# Minibinder variants against an Acidobacteriota DUF5615 protein

A cysteine at the end of a helix marks this site on the target, a DUF5615 domain-containing protein from Acidobacteriota. A leucine and an alanine lie close by, with glutamates and arginines around them. All structures and binding outcomes described here come from computation, and none has been measured.

Target sequence: MLRLLIDQDLDHDILRGLARRIPQLDAVTAYEIGMSAATDPQLLTWAAQAGRTIVTHDHTTMPTHAAELMNQGINIAGLIIAPRSLPLHRVIEDLELIIACSANDEWVNIIRHLPL

Starting binder sequence: SKREHLKRLQRLLRNFLENHPKKIARLDRQIAQNGGAEKERIKAEKKQAKKTFKQYKAMLEEYIAESIAAINA

Predicted complex (target, then binder):
Amino acid sequence: MLRLLIDQDLDHDILRGLARRIPQLDAVTAYEIGMSAATDPQLLTWAAQAGRTIVTHDHTTMPTHAAELMNQGINIAGLIIAPRSLPLHRVIEDLELIIACSANDEWVNIIRHLPL
Amino acid sequence: SKREHLKRLQRLLRNFLENHPKKIARLDRQIAQNGGAEKERIKAEKKQAKKTFKQYKAMLEEYIAESIAAINA
Repeated sequence: MLRLLIDQDLDHDILRGLARRIPQLDAVTAYEIGMSAATDPQLLTWAAQAGRTIVTHDHTTMPTHAAELMNQGINIAGLIIAPRSLPLHRVIEDLELIIACSANDEWVNIIRHLPL
Repeated sequence: SKREHLKRLQRLLRNFLENHPKKIARLDRQIAQNGGAEKERIKAEKKQAKKTFKQYKAMLEEYIAESIAAINA
């Protein structure tokens, strides 16, 4: 099962919906780890060290910073981008399948946009 | 596209089917290496992993069938 870091800009209803569907969900928020004001590179670096895939609405700067880190030879733990235009139920369904059906290390150096 | 969605579902199922036996084998080795409360905890984890596998395998297979039907419609 994939372990997550929830970016602060992710719609709170997504995490709540996932927690209801996956009782053993291993997710932490940027707020919970004291990184609400962290830069994208800081959050990506922390997530890589913690072995946690990031889930975010940020389709612009976060993916660019992730690609820059990988170009420097620095591994990322993985990045999943949920478009704000995607209906809430579809985001939750796609994330549930990804989380439950992935091994934790499967997402190293992967950037993926939803929908699945 | 509908075809890309199907390919992603199929890849996710393939990876899930490949990883599940490895997870069970790891848990079986840990059961053999432990006793007492830790052994019972690991046995419970194995039981949950088998239940979860059946649940999500069926869900993925249903989504794949729906995706194929949508492509062929």

The binder lays two helices against target L97, A100 and C101. Each variant is compared with its parent, the best design up to that point.

## 1. Y56->R/M59->I

Y56->R/M59->I is predicted to bind far more weakly. In the parent's second helix, Y56 hydrogen-bonds to target E96 and rests against E96, A100 and C101, while M59 touches target L97. The variant cannot be placed reliably. Arginine may be a poor cover for this largely nonpolar patch, though the two changes are not separated.

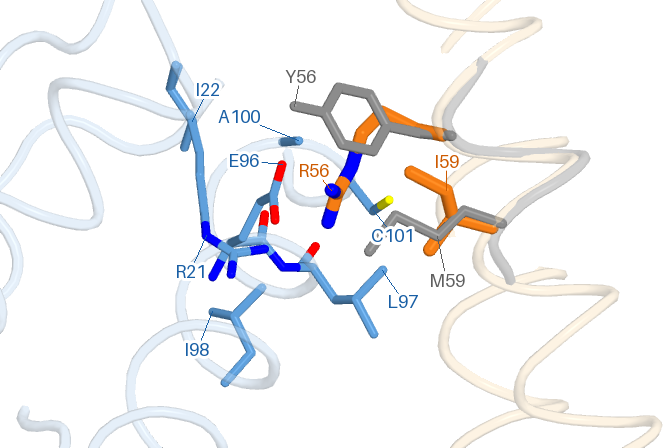
Y56->R/M59->I laid onto the parent's pose, with old side chains in gray, new ones in orange and target residues, including E96, L97 and C101, in blue. The close-ups each come from a single predicted structure, whose polar contacts are dashed; some don't hold up in repeat predictions, and the text doesn't count them.

## 2. Y56->V

Y56->V is expected to hurt binding. Valine keeps only the contact with target A100, giving up E96 and C101. Elsewhere, binder L12, F16 and Q48 pick up target L116, A100 and P23, respectively, while binder N15 and L60 lose some packing. The short side chain probably cannot replace tyrosine's reach and hydrogen bond.

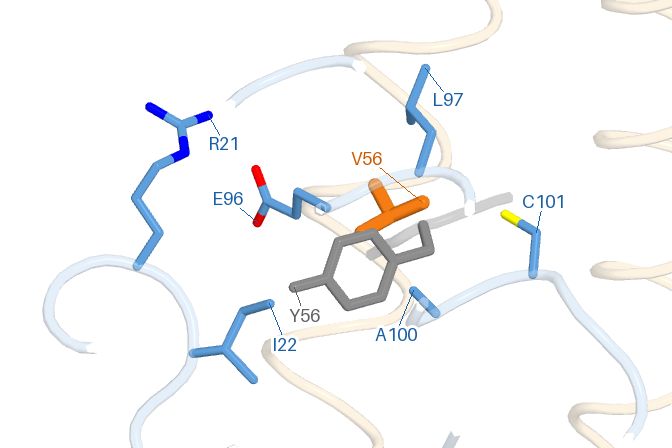
Y56->V beside target E96, L97, A100 and C101.

## 3. F16->A

Predicted binding falls sharply with F16->A. The parent's phenylalanine, on the first helix, lies against target C101, and with alanine no dependable complex emerges. A lone methyl group likely leaves a gap over the cysteine.

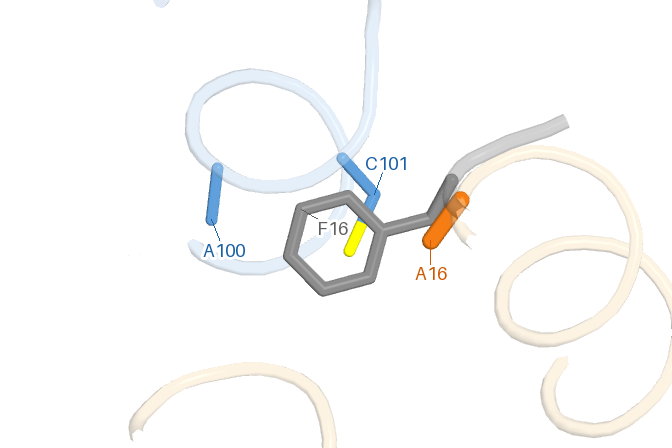
F16->A near target A100 and C101.

## 4. R8->K/L60->R/Y63->G

R8->K/L60->R/Y63->G is expected to hurt badly, leaving the binder's position uncertain. In the parent, L60 meets target L97 and C101, Y63 also meets L97, and R8 sits near the like charge of target R112. Lysine keeps that charge, arginine brings another to a nonpolar contact, and glycine removes a ring and tends to loosen helices. Any of these could contribute.

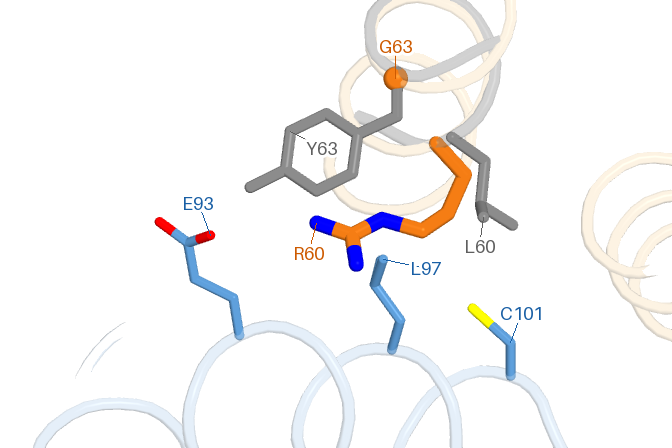
L60->R and Y63->G on the parent's pose, with target E93, L97 and C101.

## 5. R8->V/Y56->T

With R8->V/Y56->T, the design is predicted to bind much more weakly and has no well-defined placement. Valine removes the charge near target R112, but threonine is probably too short to reproduce tyrosine's bond to target E96. Both new residues are also beta-branched, which helices tend to disfavor.

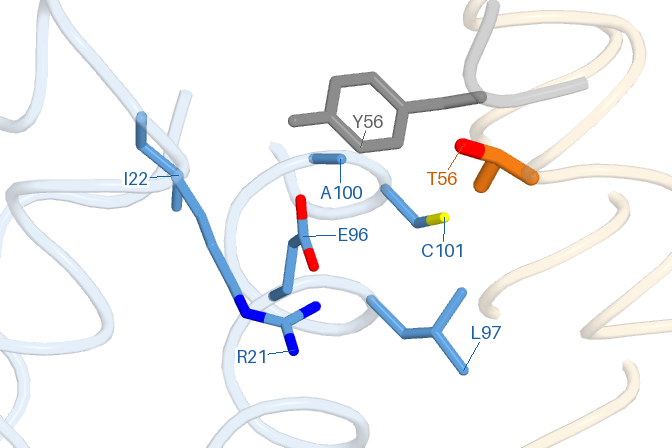
Y56->T facing target E96, L97, A100 and C101.

## 6. Y56->F

Y56->F is predicted to diminish binding greatly. Phenylalanine keeps the ring and lacks only the hydroxyl that bonds to target E96, yet the binder no longer docks convincingly. This suggests that the hydrogen bond matters. The contacts do not explain why valine, which also lacks it, costs less.

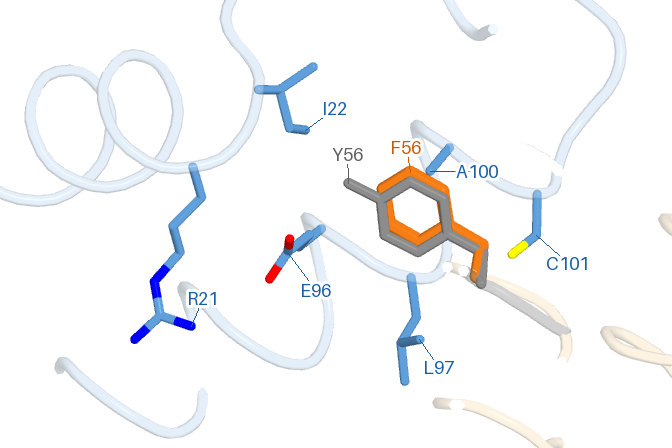
Y56->F overlaid on the parent's pose near target E96, A100 and C101.

## 7. L12->R/F16->R/Y56->F

Far weaker binding is predicted for L12->R/F16->R/Y56->F, with no trustworthy bound arrangement. Binder L12 and F16 both cover target C101 in the parent, and L12 also touches L97. Arginines would be costly to bury there, but their effect is unclear because Y56->F causes a large drop alone.

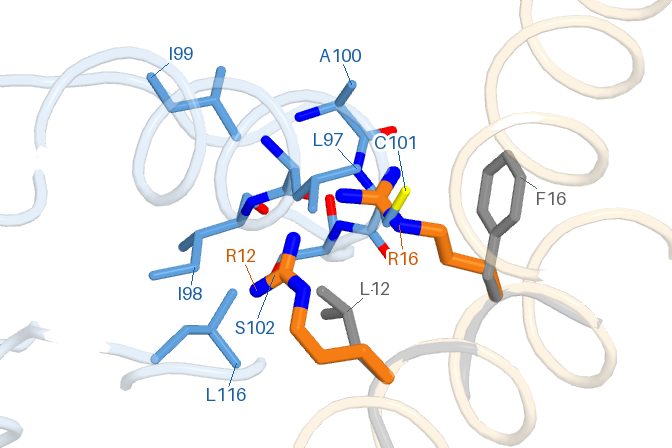
L12->R and F16->R set on the parent's pose, around target L97, I98 and C101.

## 8. L12->F/N19->M

L12->F/N19->M is expected to hurt binding severely, and the modelled complex is unreliable. Phenylalanine may crowd the space leucine fills against target L97 and C101, while methionine cannot supply the hydrogen bond from binder N19 to target E106. Either or both could be responsible.

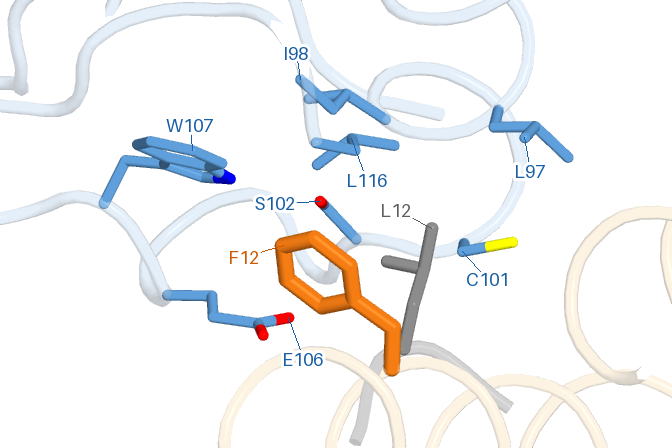
L12->F among target L97, I98, C101 and W107.

## 9. R8->V/R11->Y/L12->R

R8->V/R11->Y/L12->R is predicted to diminish binding steeply. In the parent, R8 lies near target R112, R11 has no consistent partner, and L12 sits on target L97 and C101. The variant finds no clear fit. A buried charge at position 12 is a plausible cause, although no variant tests it alone.

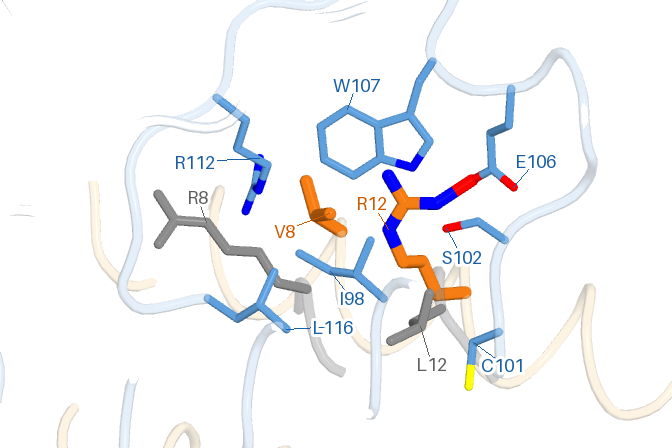
L12->R and R8->V with target C101, W107, R112 and L116.

## 10. N15->F

The N15->F variant is predicted to bind far more weakly. Asparagine lies against target E106 and hydrogen-bonds to it, whereas phenylalanine has no donor to offer the carboxylate. That may contribute, but the variant's placement is too uncertain to show what the ring does.

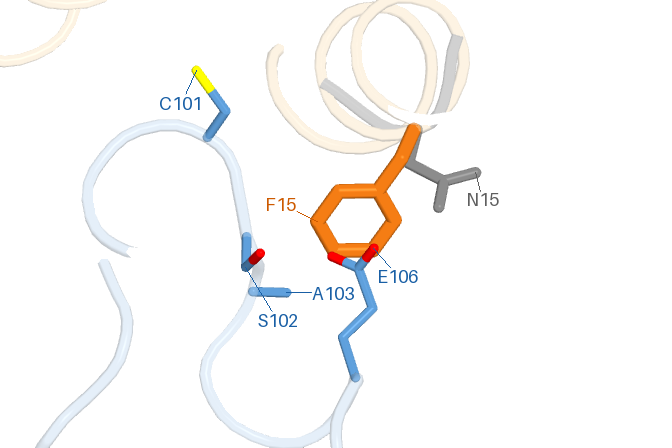
N15->F superimposed on the parent's pose beside target C101, S102, A103 and E106.

## 11. R8->L/Q55->R

R8->L/Q55->R is predicted to boost binding and becomes the parent. Leucine replaces a like-charge encounter with target R112 by packing against both R112 and W107. Binder position 55, previously without a steady partner, forms a salt bridge to target E96, despite the nearby positive charge of target R21. Binder Y63 also gains a hydrogen bond to target R90, and binder Y56 trades its contact with C101 for L97. Better charge matching at either changed position could explain the gain.

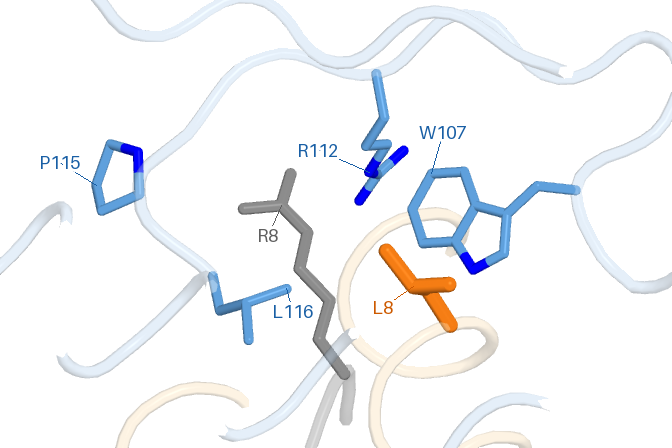
R8->L next to target W107, R112, P115 and L116.

## 12. K7->R/N15->Y/M59->K

K7->R/N15->Y/M59->K is expected to help, and all three changes carry forward. Tyrosine gives up asparagine's bond to target E106 and spreads over C101, S102 and A103. Binder K59 keeps methionine's contact with target L97 but loses E93, position 7 still has no steady contact, and binder L12 gains target I98. The hydroxyl may suit this loop better than phenylalanine's bare ring, but the parents differ and no single change can be credited.

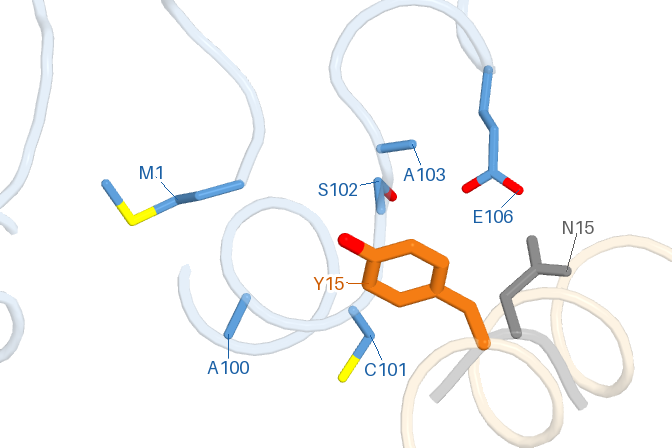
N15->Y alongside target C101, S102, A103 and E106.

## 13. F16->L

With F16->L, the design is predicted to bind more tightly, so leucine is kept. Both side chains touch target C101, and the contacts alone do not explain the gain. Given the earlier loss with alanine, the position seems to need nonpolar bulk, which leucine may supply in a better-fitting shape.

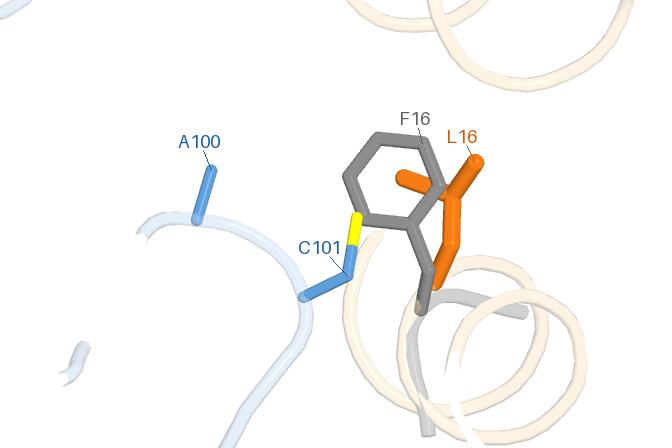
F16->L opposite target A100 and C101.

## 14. R11->A

R11->A leaves predicted binding about the same and is not adopted. In this parent, R11 rests on target E106 and hydrogen-bonds to its backbone, while alanine only grazes target C101. The bond appears to add little, perhaps because fixing a long, flexible side chain has its own cost.

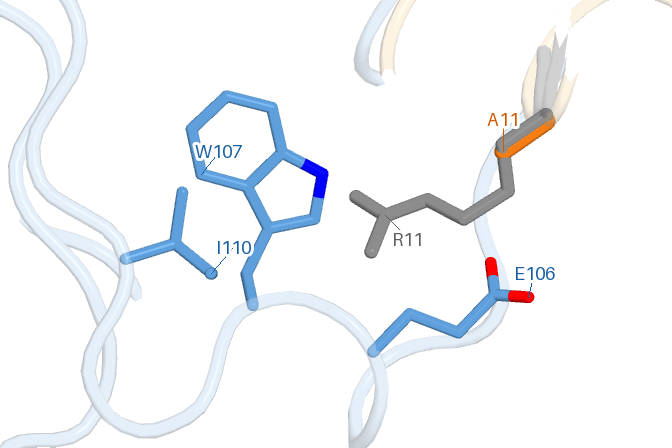
R11->A near target E106, W107 and I110.

## 15. L8->M/Y15->N

L8->M/Y15->N is expected neither to help nor to hurt, so the parent stays. Methionine retains leucine's contacts with target W107 and R112 and adds L116. Asparagine exchanges tyrosine's packing for hydrogen bonds to target E106 and the C101 backbone, while binder R11 loses its bond to the E106 backbone. These may be equivalent solutions, or the changes may offset each other.

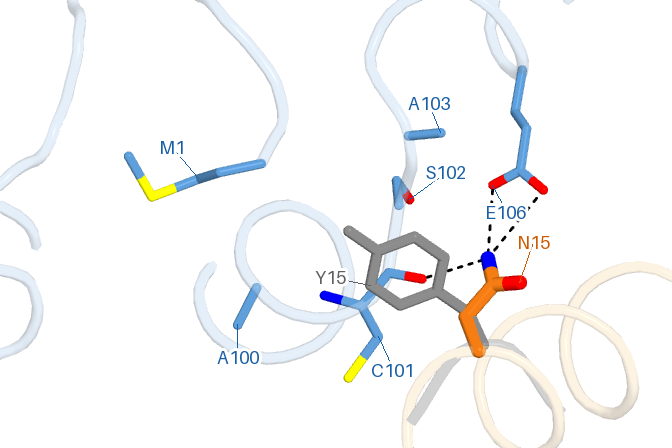
Y15->N with target C101, S102, A103 and E106.

## 16. K59->M

Predicted binding is essentially unchanged by K59->M, and lysine remains. Methionine keeps the contact with target L97 and regains E93. Either side chain can probably lay enough hydrocarbon against L97, which suggests that M59->K contributes little to the gain in variant 12.

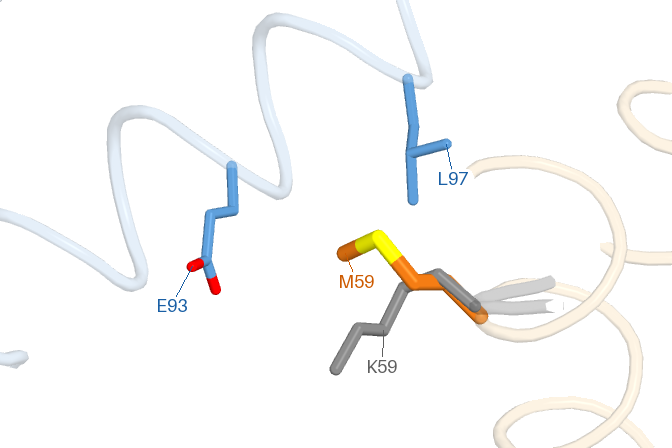
K59->M beside target E93 and L97.

## The best design

Variant 13 ranks best overall. It carries K7->R/R8->L/N15->Y/F16->L/Q55->R/M59->K and is predicted to bind far more tightly than the start, with a confidently modelled interface.

Final binder sequence: SKREHLRLLQRLLRYLLENHPKKIARLDRQIAQNGGAEKERIKAEKKQAKKTFKRYKAKLEEYIAESIAAINA

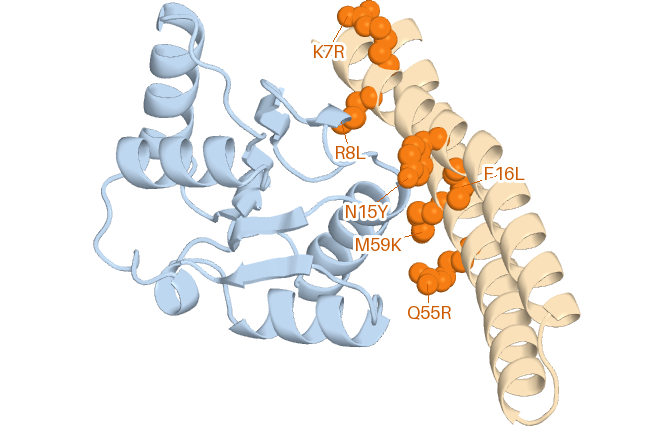
The whole final complex, with the target in pale blue, the binder in pale orange and side chains that differ from the start as orange spheres.

## What this target wants from a binder

The predictions favor a nonpolar center, with binder leucines 12, 16 and 60 together covering target L97, I98 and C101. Beside it, they favor tyrosine at binder position 56, where the ring packs and the hydroxyl reaches target E96. Binder Y63 plays a similar double role, lying on target L97 and bonding to R90 and D94, while binder H5 and L9 meet target L116.

At the rim, the favored designs pair leucine or methionine at binder position 8, against target W107 and R112, with arginine at 55, opposite target E96. Binder position 15 accepts tyrosine or asparagine, 59 accepts lysine or methionine, and 11 tolerates alanine.

The predictions argue against replacing binder Y56, even with phenylalanine, shrinking position 16 to alanine, or putting phenylalanine at 15. Arginine at binder positions 12, 16 or 60 also looks unfavorable, though that evidence comes only from combined changes.